Minibinder mutations against a Roadblock/LAMTOR2 domain protein

A methionine on one of the target's helices sat at the centre of the site, where both helices of a 67-residue minibinder closed around it. The target was a Roadblock/LAMTOR2 domain-containing protein from Nitrosopumilaceae. All structures and outcomes described here were computed from models of the binding interface, and none was measured.

Target sequence: MKDEIKVLSQIDKTSYVNLCKSILDLEQNIFFVGIINNHGRLVDFVKKQNKMTQSLESMDLDMICMQARLYMSMQSDHDENLGRFGHCITEREKTTMLTIPTIYGTVLVISSNEIDSKELIQKIFQVTDNSCFAQILNPC

Starting binder sequence: PDKEEERILLLQLRRGAQDALEYYQKKYSDAVNSANKDERYIRRAKKHIERLKAVVEYAERKLKALE

That methionine, target Met66, belonged to a hydrophobic helical stripe with Met59, Met63, Leu70 and Met74. Acidic residues bordered the stripe, and a neighbouring target loop presented Asn38, His39 and Arg41. In the starting design, binder helix 1 ran past the loop and reached target Arg69, Met66, Asp62 and Met59. Helix 2 followed the stripe, with salt bridges at either end. Each candidate was a single mutation of the running best, which at first was the starting design.

1. The binder bearing A54G was predicted to underperform the running best by a wide margin. Binder Ala54, in helix 2, had no stable contact with the target, and neither did the glycine, so the contacts did not explain the result. Glycine makes a backbone more flexible and may have destabilised the helix. Ala54 was kept.

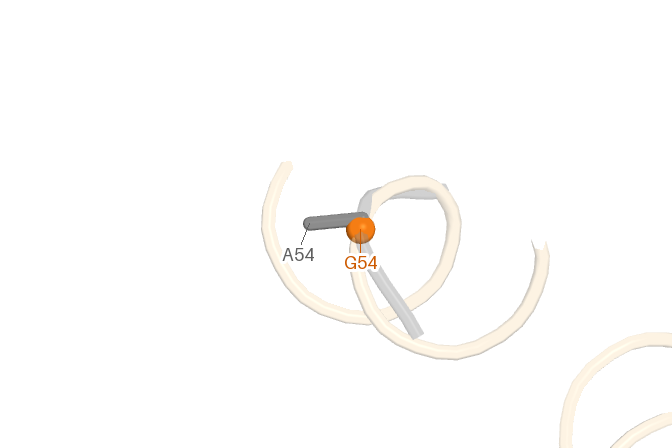
Close-up of A54G, with the old side chain in gray and the new residue in orange; target residues, otherwise blue, are too distant to be drawn. In every panel, a dashed line is a polar contact in that particular model; a bond that most other predictions lack is treated as absent in the text.

2. Introducing P1M gave a steep decline in predicted binding. Binder Pro1 lay in the loop at the N-terminus and made no lasting contact with the target. With methionine there, the binder could not be placed on the target with confidence. The contacts offered no reason, although proline may have helped to organise the start of helix 1. The mutation was dropped.

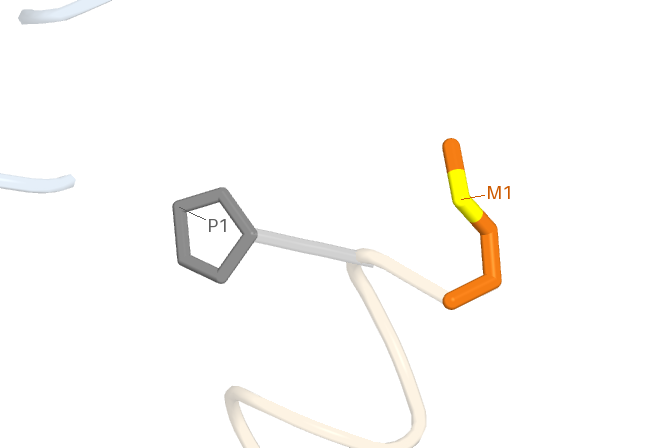
Close-up of P1M, with the variant laid onto the earlier design's pose and no target residue near enough to be drawn.

3. Y41W pushed modelled binding sharply downward. Binder Tyr41, in helix 2, had rested against target Met59 at one end of the hydrophobic stripe, whereas the tryptophan variant had no reliable bound position. Tryptophan is also aromatic, but its double ring may have been too bulky for the space beside Met59. Tyr41 stayed.

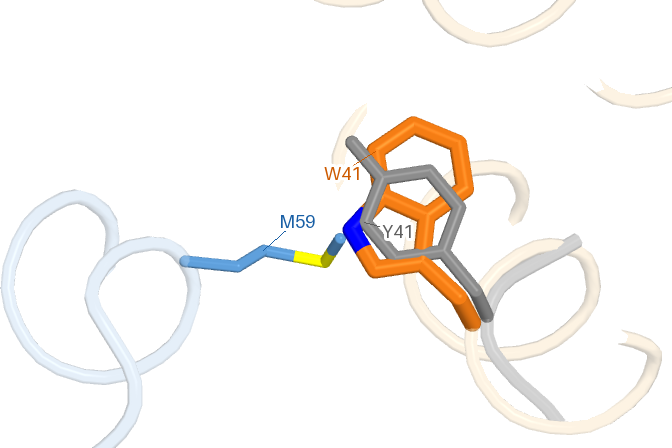
Close-up of Y41W beside target Met59, with the variant laid onto the earlier design's pose.

4. After Q12M, binding to the target was predicted to be greatly reduced. Binder Gln12, in helix 1, had lain against target Asn38 and His39, and with methionine the arrangement of the complex became uncertain. Methionine has a similar length but lacks the amide, so this polar loop probably preferred a partner capable of hydrogen bonding. The starting design remained the running best.

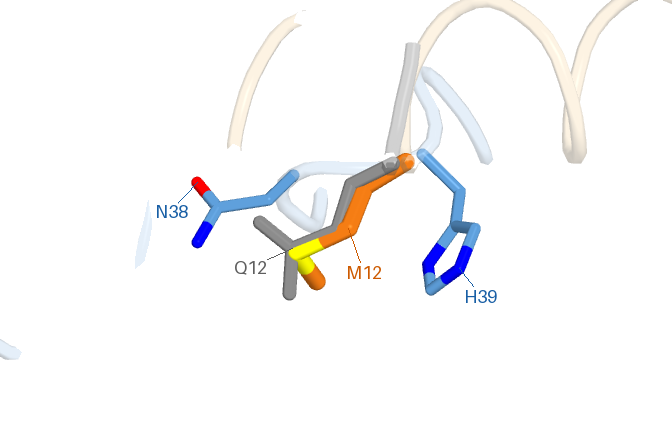
Close-up of Q12M with target Asn38 and His39.

5. The candidate carrying H48F outperformed the running best in the predictions. In helix 2, binder His48 had packed against target Met59 and Met63, while Phe48 lay against Asp62 and Met63. Nearby, binder Arg51 lost its packing with target Met63. A nonpolar ring plausibly suited the flexible, sulfur-containing methionine side chain better than the more polar imidazole had. H48F was carried forward.

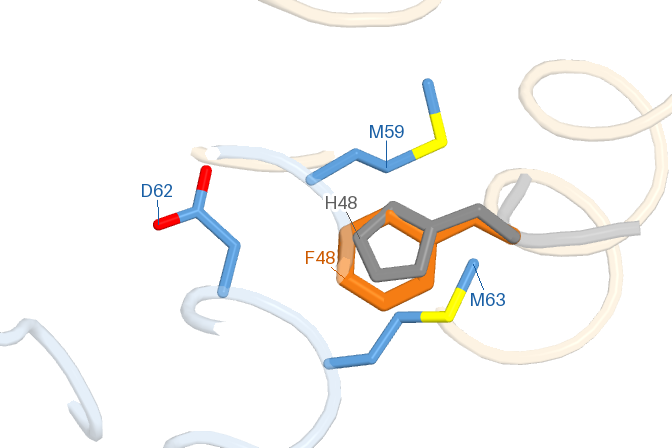
Close-up of H48F with target Met59, Asp62 and Met63.

6. Introducing L9A brought a decline in computed binding. In the running best, binder Leu9 in helix 1 leaned on target Asn38 and made a backbone hydrogen bond to target Arg69. Alanine kept the hydrogen bond but no longer reached Asn38. The loss of that side-chain packing was the likely cost, and Leu9 was retained.

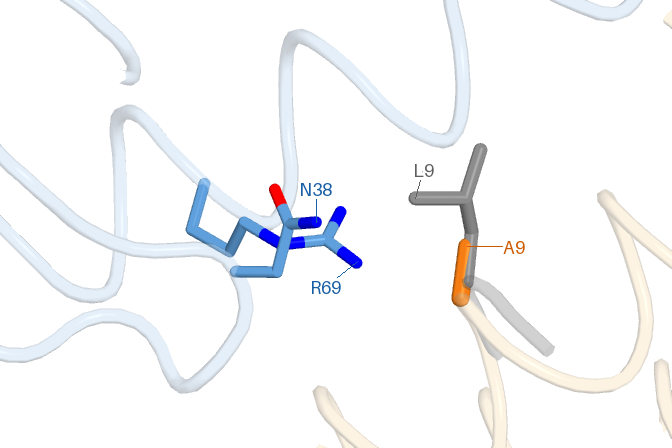
Close-up of L9A with target Asn38 and Arg69.

7. F48W drove predicted binding far downward. Binder Phe48 had fitted against target Asp62 and Met63, but with tryptophan no dependable model of the complex emerged. Together with the histidine result, this suggested a space that suited a single nonpolar ring and had little tolerance for a larger one. Phe48 stayed in place.

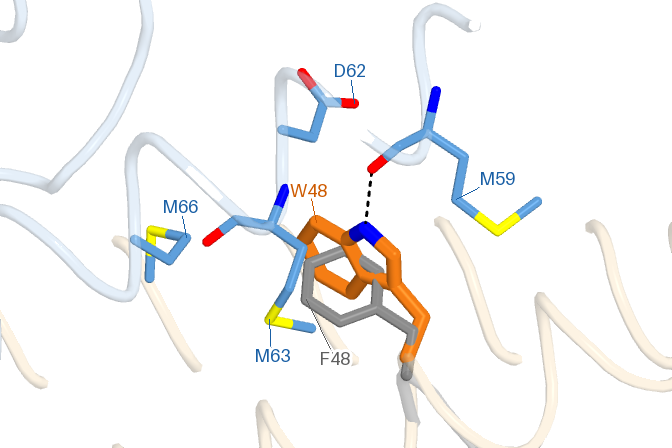
Close-up of F48W with target Met59, Asp62, Met63 and Met66.

8. Binding to the target after Y41M was reduced, as modelled. Binder Met41 packed against target Met59 just as Tyr41 had, so the contacts alone did not account for the difference. A flat, rigid ring may have covered Met59 better than a flexible chain, provided it was not as large as tryptophan. Tyrosine was again kept.

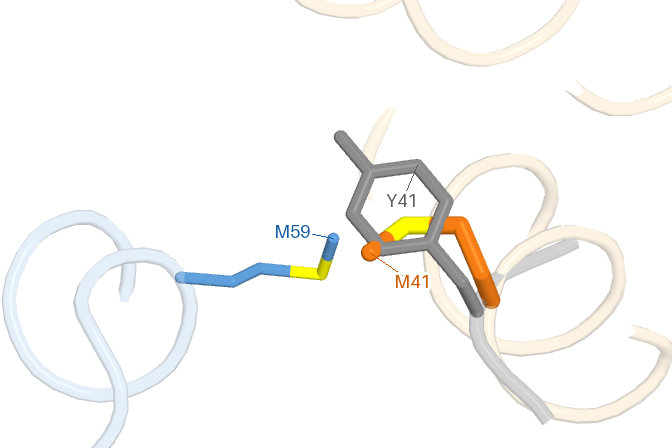
Close-up of Y41M with target Met59.

9. The binder bearing Y58Q was predicted to fall far short of the running best. Binder Tyr58, in helix 2, had covered target Leu70 and Met74 and formed a hydrogen bond with target Ser73. Glutamine only grazed the hydrophobic pair and did not make the hydrogen bond. This end of the stripe appeared to suit tyrosine's combination of a broad ring and a polar tip. The mutation was not kept.

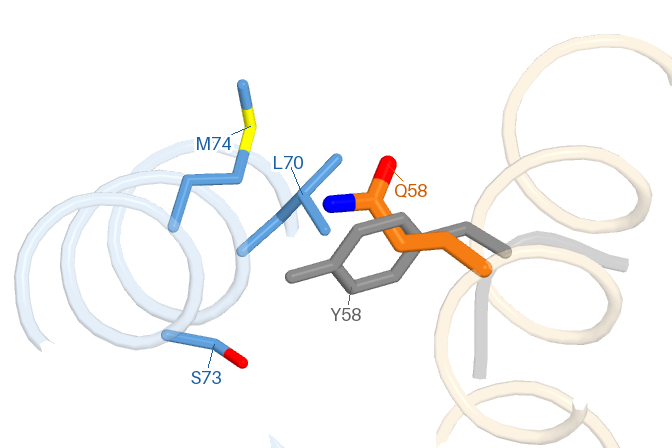
Close-up of Y58Q with target Leu70, Ser73 and Met74.

10. Introducing Y23E produced an improvement in predicted binding. Binder Tyr23, in helix 1, had no consistent partner on the target, whereas Glu23 formed a salt bridge with target Arg41. The gain probably came from placing a negative charge within reach of this positively charged loop residue. Y23E joined H48F in the running best.

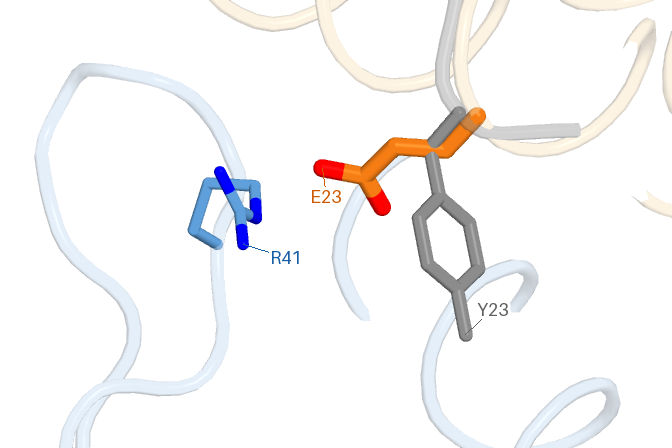
Close-up of Y23E with target Arg41.

11. R15S left modelled binding basically where it was. Binder Arg15, in helix 1, had lain along target His39, which the much shorter serine only brushed. That contact apparently contributed little, or its loss was offset by something the contacts did not show. With no clear gain, Arg15 was retained.

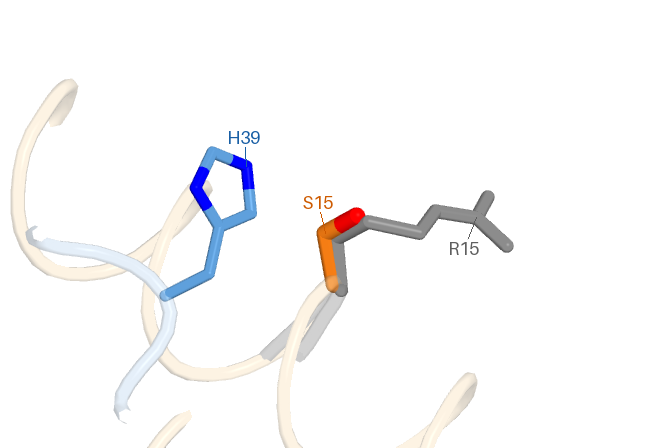
Close-up of R15S with target His39.

12. After L9Y, binding to the target was computed to be weaker. Binder Tyr9 preserved leucine's packing with target Asn38 and the backbone hydrogen bond to Arg69, and it also pressed against Arg69 and Ser73. Elsewhere, binder Val55 gained contact with target Leu70. However, binder Tyr58 lost its hydrogen bond to target Ser73, and binder Glu23 came close to the like charge of target Asp62. The larger ring seemed to disturb more than it added. With alanine apparently too small, the medium-sized leucine stayed.

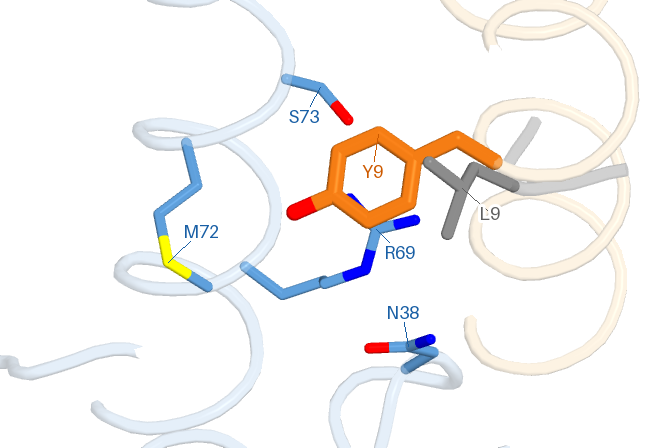
Close-up of L9Y with target Asn38, Arg69, Met72 and Ser73.

13. The candidate carrying G16H heavily underperformed the running best in the predictions. Binder Gly16, in helix 1, made only glancing contact with target His39 and Met66, where the target's loop met its helix. The histidine variant could not be positioned reliably. Glycine's lack of a side chain may have allowed a close approach that a ring would obstruct. Gly16 was kept.

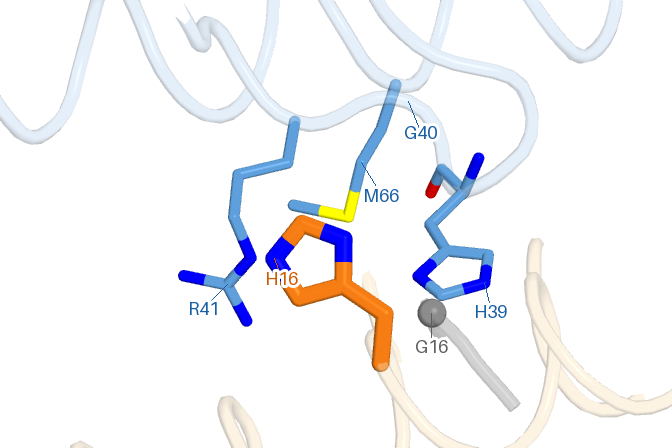
Close-up of G16H with target His39, Gly40, Arg41 and Met66.

14. Introducing R51F gave an improvement in computed binding. In the running best, binder Arg51 in helix 2 merely skimmed target Gln67. Phe51 settled against target Met66, Gln67 and Leu70. Exchanging a poorly engaged, charged side chain for a hydrophobic ring probably buried more of the middle of the stripe. R51F was carried forward with Y23E and H48F.

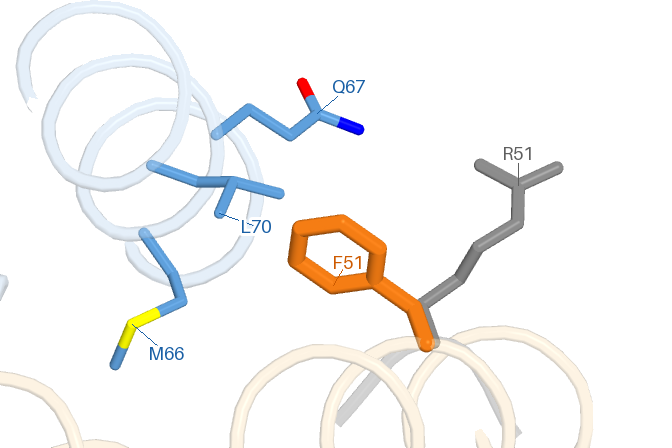
Close-up of R51F with target Met66, Gln67 and Leu70.

15. A20D moved predicted binding in neither direction to any clear degree. Binder Ala20, in helix 1, had packed against target Arg41, and Asp20 made a salt bridge with it instead. Binder Ala45 also gained contact with target Met59. Because binder Glu23 already paired with Arg41, another acid may have added too little to outweigh the cost of stripping water from its charge. Ala20 was retained.

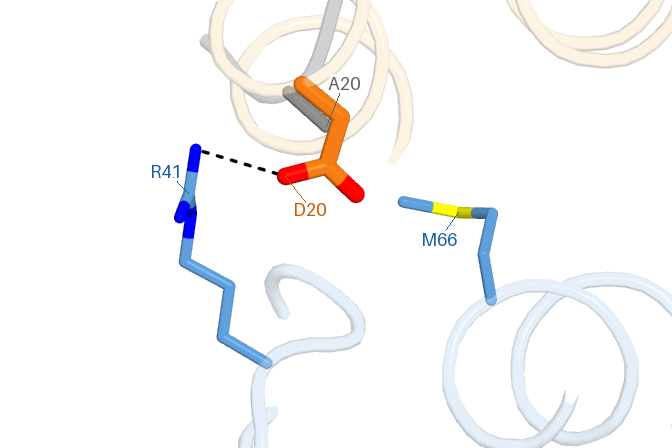
Close-up of A20D with target Arg41 and Met66.

16. Binding to the target after G16Q was predicted to be much reduced. Binder Gly16 had lightly touched target His39, Arg41 and Met66, while glutamine pressed against target Gly40. Earlier in helix 1, binder Leu9 lost both its packing with target Asn38 and its backbone hydrogen bond to Arg69, and binder Gln12 lost a hydrogen bond to Asn38. As with histidine, the likely problem was added bulk, which here seemed to lever the helix away from the target. The mutation was dropped.

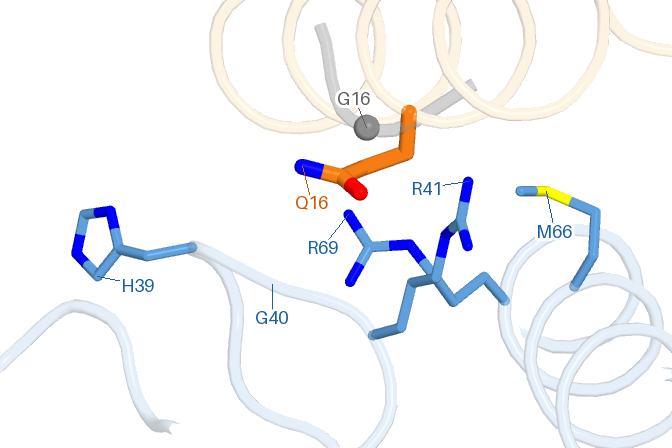
Close-up of G16Q with target His39, Gly40, Arg41, Met66 and Arg69.

The best design overall was Y23E/H48F/R51F. It was predicted to bind far better than the starting design, and its interface was modelled with confidence.

Final binder sequence: PDKEEERILLLQLRRGAQDALEEYQKKYSDAVNSANKDERYIRRAKKFIEFLKAVVEYAERKLKALE

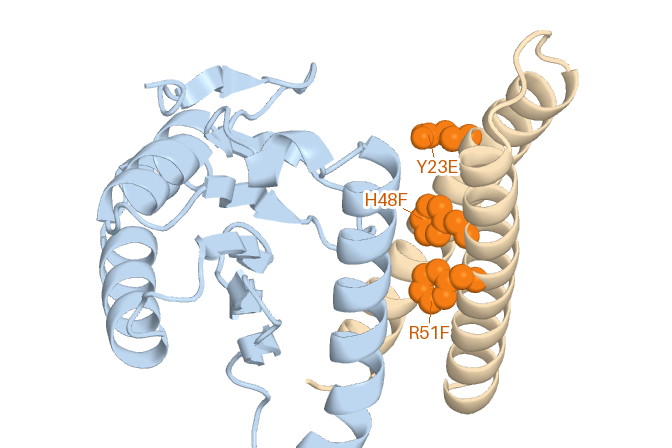
The whole final complex, with the target in pale blue, the binder in pale orange and the side chains that differ from the start as orange spheres.

Taken together, the predictions favoured a binder that covered the target's methionine-rich stripe with single aromatic rings from helix 2. Binder Tyr41 lay on target Met59, Phe48 on Asp62 and Met63, and Phe51 on Met66, Gln67 and Leu70. Binder Tyr58 covered target Leu70 and Met74 while hydrogen bonding to Ser73. Other contacts were present but never tested by mutation. Binder Ala17, Leu52 and Val55 surrounded target Met66, binder Tyr24 hydrogen bonded to target Asp62, and binder Arg44 and Lys62 formed salt bridges with target Asp60 and Asp77, respectively.

Along helix 1, the predictions favoured a close, partly polar fit to the target loop. That meant a medium-sized hydrophobic residue at binder position 9, glutamine at 12, glycine at 16 and an acid at 23 to meet target Arg41. Serine at 15 and aspartate at 20 were tolerated without benefit. The models disfavoured tryptophan at 41 or 48, loss of the ring at 41 or 58, alanine or tyrosine at 9, methionine at 12 and bulky side chains at 16. They also favoured keeping binder Pro1 and Ala54, even though neither made steady contact with the target.